The target was a DUF7294 domain-containing protein.

Target sequence: MGATQRTMTDALSHIFVNFSKRKVTLVDDEGYEKDVHWQFNSIGAEGFSETISQIQEIVDNDLITYCFAVK

Starting nanobody (VHH), numbered sequentially like the target: QVQLVESGGGLVQPGGSLRLSCAASGFSFYSLYVGWYRQAPGKQRELVARFNMFGKEIYADSVKGRFTISGDNAKNTVYLQMNSLKPEDTAVYYCNARVIPEDGGGGPYDYWGQGTQVTVSS

Backbone model:
């Protein structure tokens, strides 16, 4: 069983934001997950913050879960 | 590298229809949104229609009810169906995707196609 690559028009079902790991997890409509990580440096912090800000502009809050712990 | 290639533009009479295509190629990517902008001579580039990453469609007020954005996942292609075209729809139409880099790197980045000319004229 292989993970499905996201295409231009595929929809996500949920997003997890982990502040402790500077990580965003994208969950598709089949339940497959993909993690995106940012480095622990100033460029990564800026990119992580910008990405979260833009997600919040376009995604309903009930589709985003924020995490502060290692999980 | 993500590349976006538009096609389907042309000359059409008022009241006519056109369908624009935007084919994506290159690496897999995670888009915050994908859609269409347009720019008429002497004007700012403006949003026409887009999908967000959860599939929500957004249209400019000036095109609602006349234009429809759609996609074909098998072809990795986004379409803009333009019906009831008016002279004021004349513009270069650009495909756009705002993308989360696969490695996170910096922040989200915009990719743009080369544009396709749509001219609505008698």
């Amino acid at each position: 069983m292989g993970a499905t690559q996201r295409t231009m028009t595929d929809a996500l079902s949920h997003i997890f934001v982990n502040f402790s790991k500077r990580k965003v997890t994208l969950v598709d409509d089949e339940g497959y997950e993909k993690d995106v990580h940012w480095q622990f440096n100033s460029i990564g912090a800026e990119g992580f913050s910008e990405t979260i800000s833009q997600i919040q502009e376009i995604v309903d809050n009930d589709l985003i879960t924020y995490c502060f712990a290692v999980k | 590298q993500v590349q976006l290639v538009e096609s389907g533009g042309g000359l059409v009479q008022p009241g006519g229809s056109l369908r624009l295509s935007c084919a994506a190629s290159g690496f897999s990517f995670y888009s915050l949104y994908v859609g269409w902008y347009r720019q008429a001579p002497g004007k700012q580039r403006e949003l026409v229609a887009r999908f967000n990453m959860f599939g929500k469609e957004i249209y400019a007020d000036s095109v609602k009810g006349r234009f429809t954005i759609s996609g074909d996942n098998a072809k990795n292609t986004v379409y803009l169906q333009m019906n009831s075209l008016k002279p004021e729809d004349t513009a270069v139409y650009y495909c756009n995707a705002r993308v989360i880099p696969e490695d996170g790197g910096g922040g989200p980045y915009d990719y743009w196609g080369q544009g396709t000319q749509v001219t609505v004229s008698s």

All structures and outcomes here were computed, and no affinity was measured.

## Variant 1

The first mutations to the binder were Tyr30Arg + Gly104Leu. Tyr30, in CDR1, lay against target Arg6, Leu26 and Lys34, while the backbone of Gly104, in CDR3, hydrogen-bonded to target Trp38. The pair was expected to weaken binding greatly, so the starting design remained the reference, the design to beat. The variant could not be placed reliably on the target. Arginine may have been repelled by the two basic target residues, or leucine may have crowded CDR3.

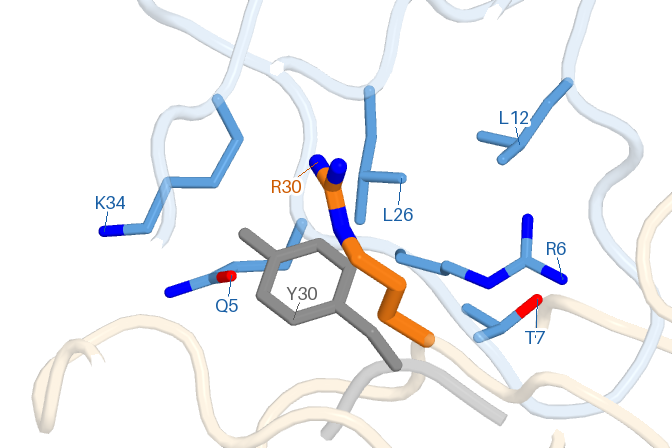
Tyr30Arg, overlaid on the reference pose near target Arg6, Leu26 and Lys34, with the old side chain gray, the new one orange and target residues blue. These views use one predicted model apiece and draw its polar contacts as dashes; a bond that most other predictions lack is treated as absent in the text.

## Variant 2

Arg98Ala + Gly107Ser altered CDR3. Arg98 rested against target Gln54 and hydrogen-bonded to it, and Gly107 grazed target Gly47 and Thr51. This binder was predicted to bind more loosely than the reference. Its position on the target was uncertain. Alanine has neither arginine's reach nor its side-chain hydrogen-bond donors, a plausible cost, although the serine could also have contributed.

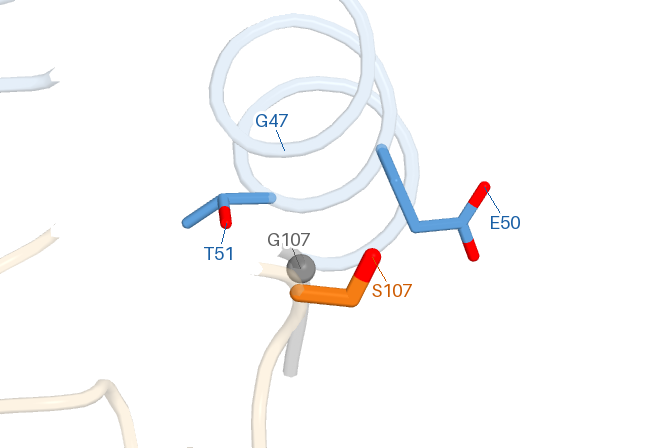
Gly107Ser beside target Gly47, Glu50 and Thr51.

## Variant 3

In Leu32Tyr + Gly106Val, the CDR1 leucine had nestled against Gln54 and Ile58 on a target helix, and the CDR3 glycine had made a backbone hydrogen bond to target Trp38. The predicted outcome was a large loss of affinity. No dependable binding arrangement emerged. Tyrosine may have been too bulky against the helix, and valine, branched next to the backbone, cannot adopt many of the conformations open to glycine.

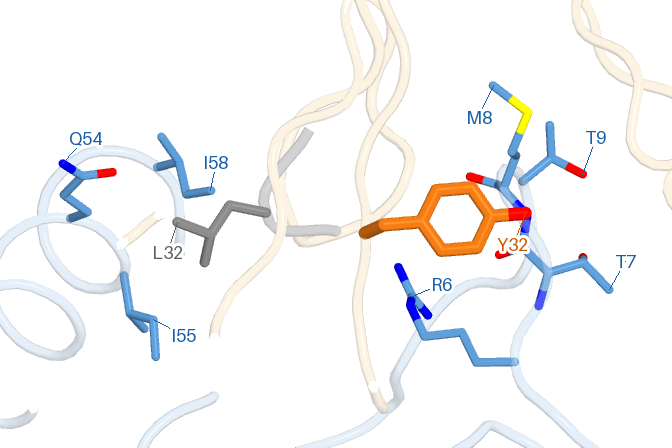
Leu32Tyr, overlaid on the reference pose near target Gln54, Ile55 and Ile58.

## Variant 4

Phe29Trp + Asp103Asn + Gly104Met + Gly106Trp combined a CDR1 mutation with three in CDR3. Phe29 leaned on target Met8, Asp103 brushed target His37, and both glycines bonded through their backbones to target Trp38. Judged against the reference, the modelled hold on the target was much looser. With no trustworthy complex to inspect, the cause was unclear, though two large side chains could have disrupted the glycine-rich loop.

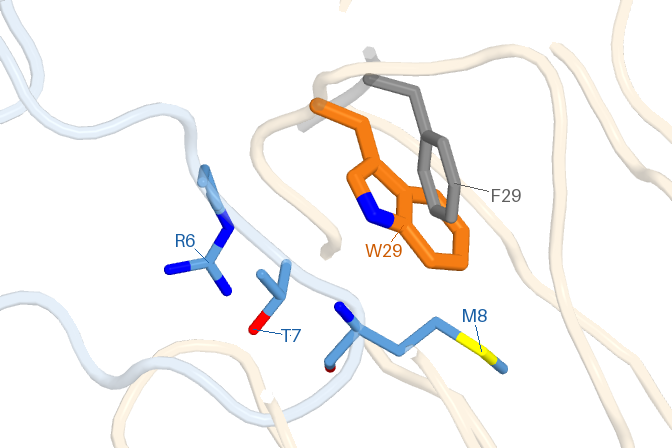
Phe29Trp, overlaid on the reference pose beside target Arg6, Thr7 and Met8.

## Variant 5

Ser31Tyr + Tyr33Phe changed two CDR1 residues with only marginal contacts: Ser31 with target Arg6 and Met8, and Tyr33 with target Ile58. The resulting interface was computed to bind better, and this variant became the reference.

Tyr31 now lay against target Met8, while Phe33 still only skimmed target Ile58. In CDR3, Gly105 gained a backbone hydrogen bond to target Trp38, and Gly106 gained one to the backbone of target Gly47. Aromatic rings pair well with methionine's flexible, sulfur-containing side chain, which offered a likely explanation, but neither mutation was tested alone.

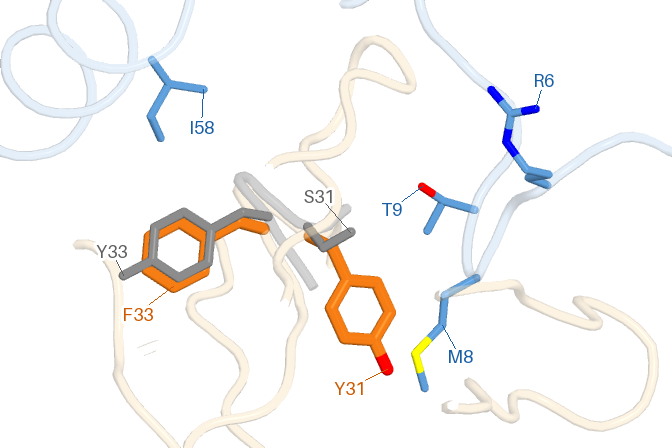
Ser31Tyr + Tyr33Phe with target Arg6, Met8, Thr9 and Ile58.

## Variant 6

Leu32Ile + Ile100Asn came next. Leu32 sat against target Gln54 and Ile58, and Ile100, in CDR3, against target Trp38 and Thr51. The mutations were expected to weaken binding sharply. The modelling gave no convincing bound structure. Asparagine would put a polar amide where a hydrophobic side chain had met the target's tryptophan, and even isoleucine's different branching might have spoiled the fit at position 32.

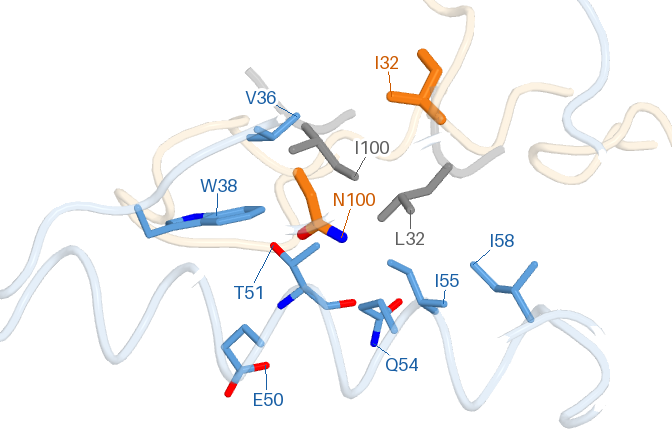
Leu32Ile + Ile100Asn, overlaid on the reference pose near target Trp38, Thr51, Gln54 and Ile58.

## Variant 7

Met53Ile + Pro108His involved CDR2 and CDR3. Met53 shared a backbone hydrogen bond with target Leu12 and contacted both that residue and target Ile15. Pro108 rested on target Glu50 and Thr51. The binder was predicted to attach far more loosely. Its placement was too doubtful to yield contacts. Histidine may have fitted the helix less well than proline's compact ring, or isoleucine's branch may have disturbed the backbone pairing.

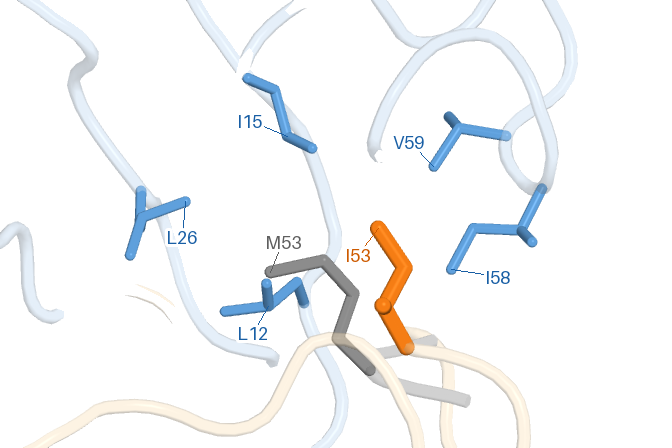
Met53Ile near target Leu12, Ile15, Leu26, Ile58 and Val59.

## Variant 8

The mutations were Met53Asp + Phe54Leu + Glu57Arg + Gly106Asn. Met53 engaged target Leu12 and Ile15, and its neighbour Phe54 spread across target Leu12, Ser13, His14, Ile15, Val59 and Leu63. Binder Glu57 had no lasting contact, and Gly106 bonded to the backbone of target Gly47. The prediction was a loss of affinity.

The binder moved on the target. Asp53 and Arg57 made no persistent contacts, Leu54 kept only target Leu12 and Leu63, and Asn106 merely grazed target Glu46 and Gly47. Binder Leu32 and Arg98 no longer lay against target Gln54. New contacts, including a salt bridge from Arg98 to the target's own Glu57, apparently did not compensate. A charge and a smaller side chain probably suited the hydrophobic patch under CDR2 poorly.

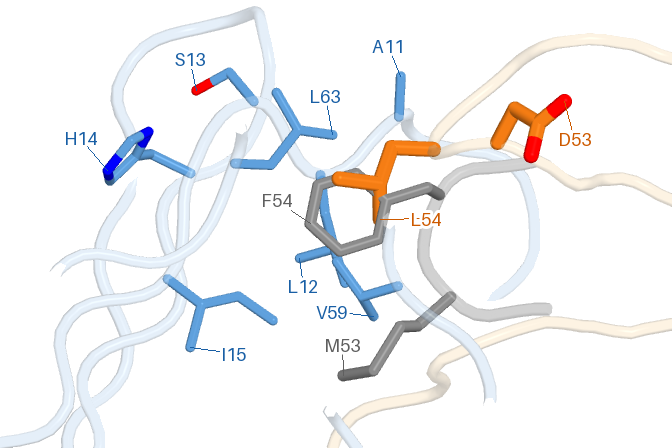
Met53Asp + Phe54Leu near target Leu12, Ile15, Val59 and Leu63.

## Variant 9

Arg98Tyr, made alone, replaced the CDR3 residue that touched and hydrogen-bonded to target Gln54. Compared with the reference, its predicted hold was far looser. No reliable complex was obtained. This loss could be assigned to position 98, and it suggested that a rigid ring with a hydroxyl could not stand in for arginine's long, flexible, positively charged side chain.

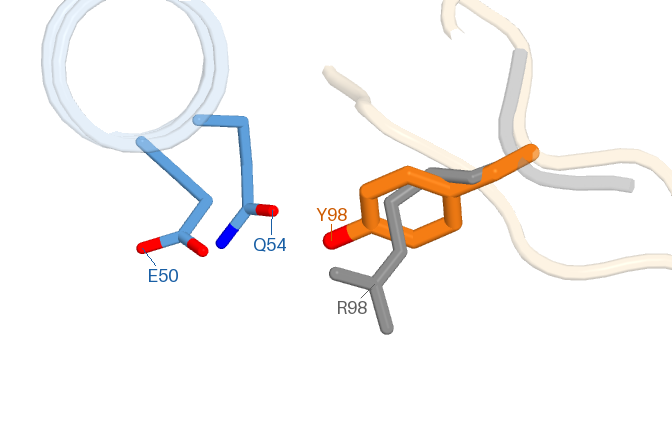
Arg98Tyr beside target Glu50 and Gln54.

## Variant 10

Gly104Glu changed a CDR3 residue that, in this reference, lightly touched target Val36, His37 and Trp38. The interface was computed to bind worse. Glu104 contacted and hydrogen-bonded to target Gln39, but Gly105 lost its bond to target Trp38, and Gly106 switched its own from target Gly47 to Trp38. The new side-chain bond seemingly did not repay the rearrangement of the loop, a reminder that adding a contact need not improve an interface.

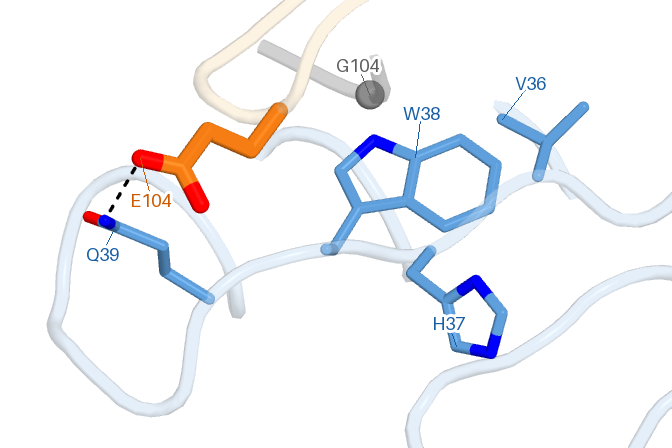
Gly104Glu beside target Val36, His37, Trp38 and Gln39.

## Variant 11

Tyr30His + Tyr31Arg + Phe51Asn + Arg98Gln spanned all three CDRs. Tyr30 covered target Leu26, Lys34 and Val36, Tyr31 lay on target Met8, Phe51 brushed that same methionine, and Arg98 bonded to target Gln54. The combination was expected to weaken binding severely. The variant found no well-defined position. Making three aromatic sites more polar while shortening residue 98 left several possible causes that could not be separated.

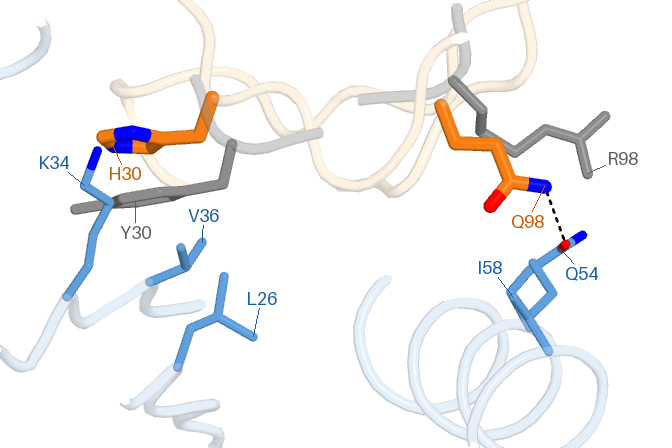
Tyr30His + Arg98Gln near target Leu26, Lys34, Val36 and Gln54.

## Variant 12

In Phe51Leu + Phe54Leu + Arg98Asn + Gly105Phe, Phe51 had skimmed target Met8 and Phe54 had covered the patch around target Leu12 and Val59. Arg98 and the Gly105 backbone had hydrogen-bonded to target Gln54 and Trp38, respectively. This binder was predicted to bind much more loosely. Its contacts could not be determined with confidence. Leucine at position 54 and the removal of Arg98 had both featured in earlier setbacks, making them suspects, as was the bulky ring replacing glycine.

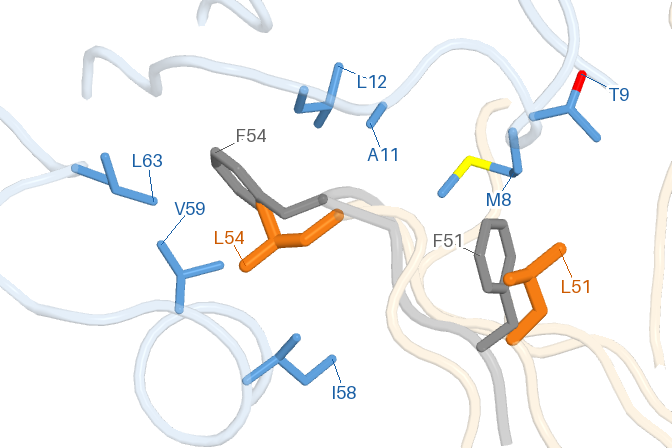
Phe51Leu + Phe54Leu near target Met8, Leu12, Val59 and Leu63.

## Variant 13

Phe54Trp enlarged the CDR2 ring that contacted target Leu12 through Ile15, along with Val59 and Leu63. The computed outcome was a loss of affinity. Trp54 kept the hydrophobic partners and reached target Ile58, but gave up target Ser13 and His14. Taken with the leucine variants, this suggested a site suited to phenylalanine's size and shape, where extra hydrophobic surface was no advantage.

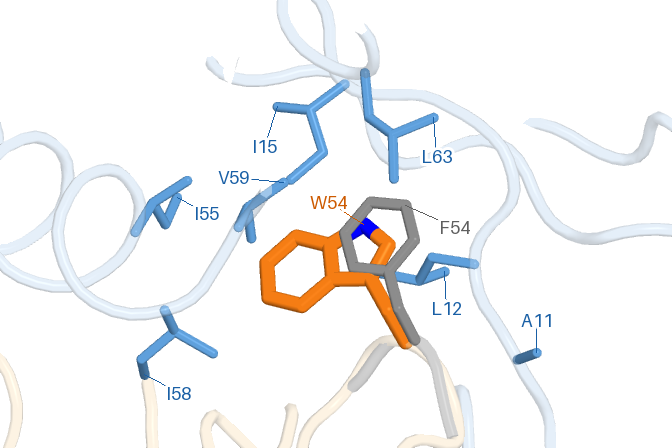
Phe54Trp among target Leu12, Ile15, Ile58, Val59 and Leu63.

## Variant 14

Gly105Ser added a small polar side chain to a CDR3 residue whose backbone bonded to target Trp38. Judged against the reference, the modelled hold was looser. Ser105 only grazed target Ile43, and Gly106 took over the bond to target Trp38 while releasing target Gly47. Binder Ala24 and Met53 gained contacts with target Met8 and Val59, respectively. In this background, even serine appeared to shift the loop unfavorably.

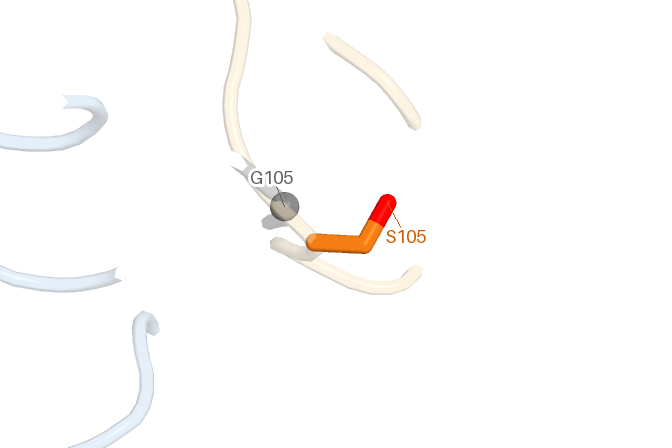
Gly105Ser, with no target residue near enough to be drawn.

## Variant 15

Phe51Tyr + Gly55Asp + Glu102Tyr + Gly105Glu mostly changed residues on the fringe of the interface. Phe51, Gly55 and Glu102 made glancing contact with target Met8, Ala11 and Val36, respectively, while Gly105 bonded to target Trp38. The interface was predicted to bind far worse. No credible arrangement was available to explain why, although replacing glycines with acidic residues could have distorted CDR2, CDR3 or both.

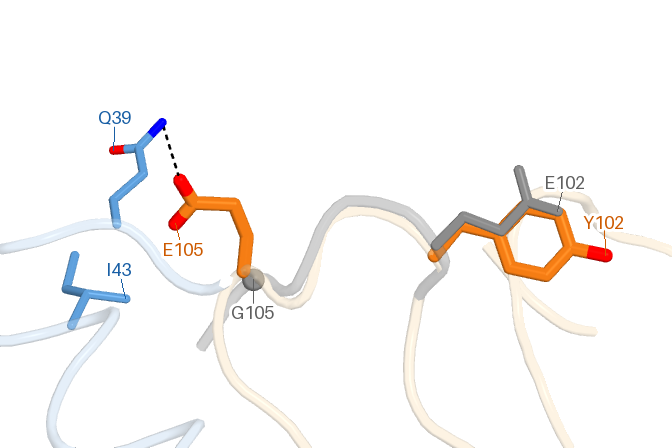
Glu102Tyr + Gly105Glu near target Gln39 and Ile43.

## Variant 16

Tyr31Met + Gly105Trp replaced the ring lying on target Met8 and the glycine bonded to target Trp38. The pair was expected to weaken binding greatly. The complex could not be modelled with any assurance. Tryptophan may have been too large for the CDR3 tip, and methionine would have offered the target's methionine no aromatic face.

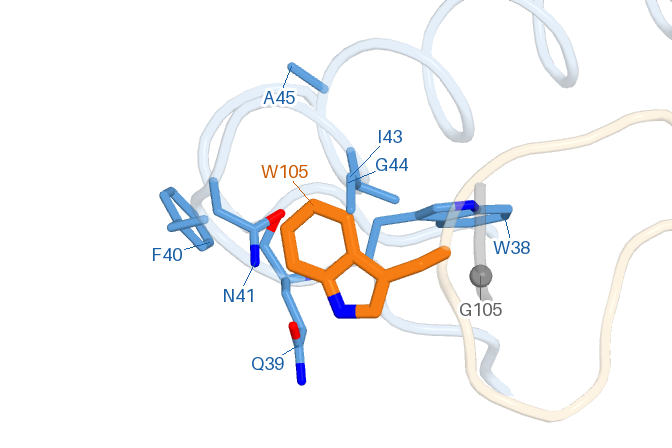
Gly105Trp, overlaid on the reference pose near target Trp38, Gln39, Phe40 and Ile43.

## Variant 17

The mutations were Tyr30Leu + Tyr31Phe + Leu32Tyr + Pro108Met. Tyr30 contacted target Leu26, Lys34 and Val36, and Tyr31 target Met8. Leu32 met target Gln54 and Ile58, with Pro108 further along that helix at target Glu50 and Thr51. The binder was predicted to bind far more loosely. Its bound position remained unresolved. As in earlier combinations that altered positions 30, 32 or 108, shape may have mattered more than simply keeping a hydrophobic side chain.

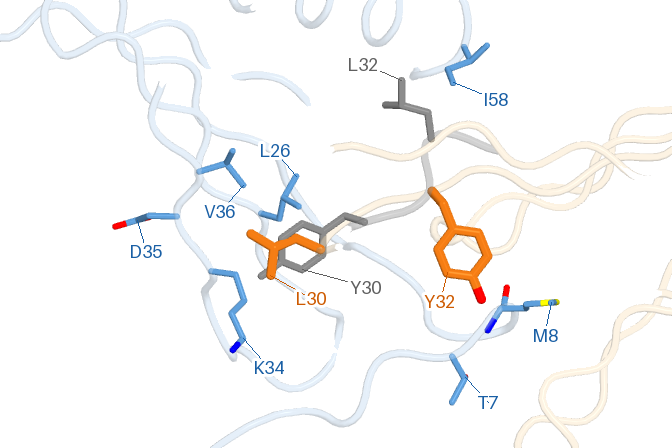
Tyr30Leu + Leu32Tyr near target Leu26, Lys34, Val36 and Ile58.

## Variant 18

Ser28Trp put a large aromatic side chain at a CDR1 position that had no consistent contact with the target. The predicted outcome was a gain of affinity, and this variant became the reference.

Trp28 settled against target Met8. Elsewhere, Glu102 formed a salt bridge with target Lys34 and Pro108 reached target Gln54, while Arg98 no longer lay against that glutamine and Gly106 lost its bond to target Gly47. As the only mutation, the tryptophan earned the credit, probably because it added nonpolar contact at a previously unused position.

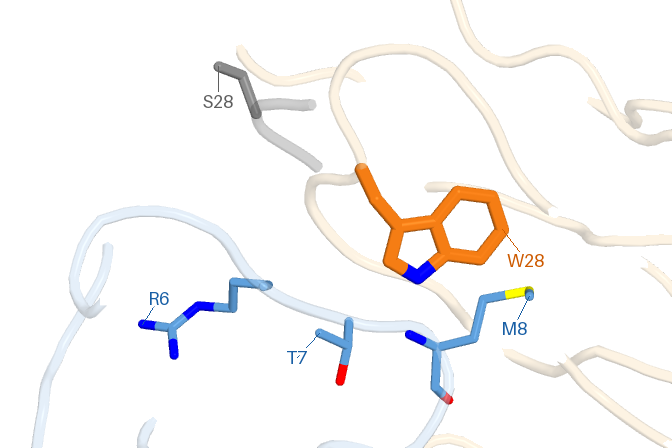
Ser28Trp beside target Arg6, Thr7 and Met8, with the earlier binder overlaid on the variant's pose.

## Variant 19

Phe33Tyr + Met53Pro + Gly105Ser + Tyr109Lys touched all three CDRs. Phe33 now rested on target Ile58. Met53 bonded to the backbone of target Leu12 and contacted target Leu12, Ile15 and Val59. Gly105 skimmed target Trp38, Ile43 and Gly47, and Tyr109 had no regular partner. Against the reference, the modelled hold was firmer, and all four mutations were kept.

The binder shifted. Tyr33 stayed on target Ile58, and Pro53 retained only target Leu12, including the backbone bond, which proline can accept through its carbonyl. Ser105 brushed target Ile43, and Lys109 remained unengaged. Lys56 gained a salt bridge to target Asp60, while Leu32 and Arg98 settled against target Ile58 and Gln54, respectively. Tyr30 left target Arg6, and Tyr31 and Asn73 lost hydrogen bonds to target Met8 and Thr9.

Proline may have stiffened CDR2 in a useful shape, but no mutation could be credited individually. Gly105Ser, unfavorable alone earlier, may have been tolerated because Gly105 had already lost its bond to target Trp38.

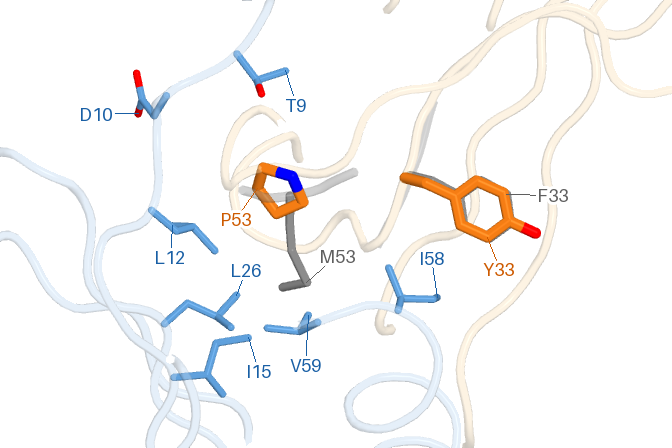
Phe33Tyr + Met53Pro near target Leu12, Ile15, Ile58 and Val59.

## The final design and the target's preferences

Variant 19 was the best overall, with far stronger predicted binding than the starting design, though its modelled interface was only moderately certain. It carried Ser28Trp + Ser31Tyr + Met53Pro + Gly105Ser + Tyr109Lys, position 33 having returned to tyrosine.

Final sequence: QVQLVESGGGLVQPGGSLRLSCAASGFWFYYLYVGWYRQAPGKQRELVARFNPFGKEIYADSVKGRFTISGDNAKNTVYLQMNSLKPEDTAVYYCNARVIPEDGSGGPKDYWGQGTQVTVSS

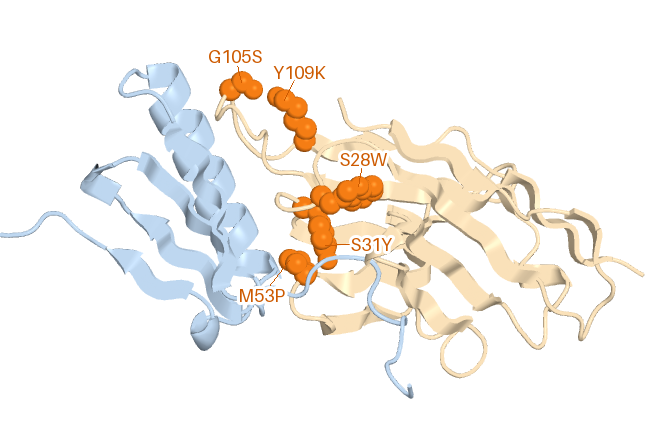
The final complex, with the target pale blue, the binder pale orange and side chains that differ from the start as orange spheres.

The predictions favored nonpolar and aromatic side chains around target Met8, supplied in the end by binder Trp28, Val34 and Phe51. They favored phenylalanine at binder position 54 for the patch formed by target Leu12, Ile15, Val59 and Leu63, and arginine at position 98 for target Gln54. Single mutations supported the choices at 28, 54 and 98.

Less direct evidence favored keeping Tyr30 against target Leu26, Lys34 and Val36, Leu32 against target Ile58, Ile100 against target Trp38, and Pro108 on the helix at target Glu50 and Thr51. Polar links completed the modelled interface: binder Asn52 to the backbone of target Ile58, Pro53 to that of target Leu12, Lys56 to target Asp60, and framework Gly71 and Asn73 to the loop holding target Gln5, Thr9 and Asp10.

The predictions disfavored replacing Arg98, resizing Phe54, and putting bulky or charged residues at binder positions 104 to 106. Beside target Trp38, they favored a small, glycine-rich CDR3 tip able to hydrogen-bond through its backbone.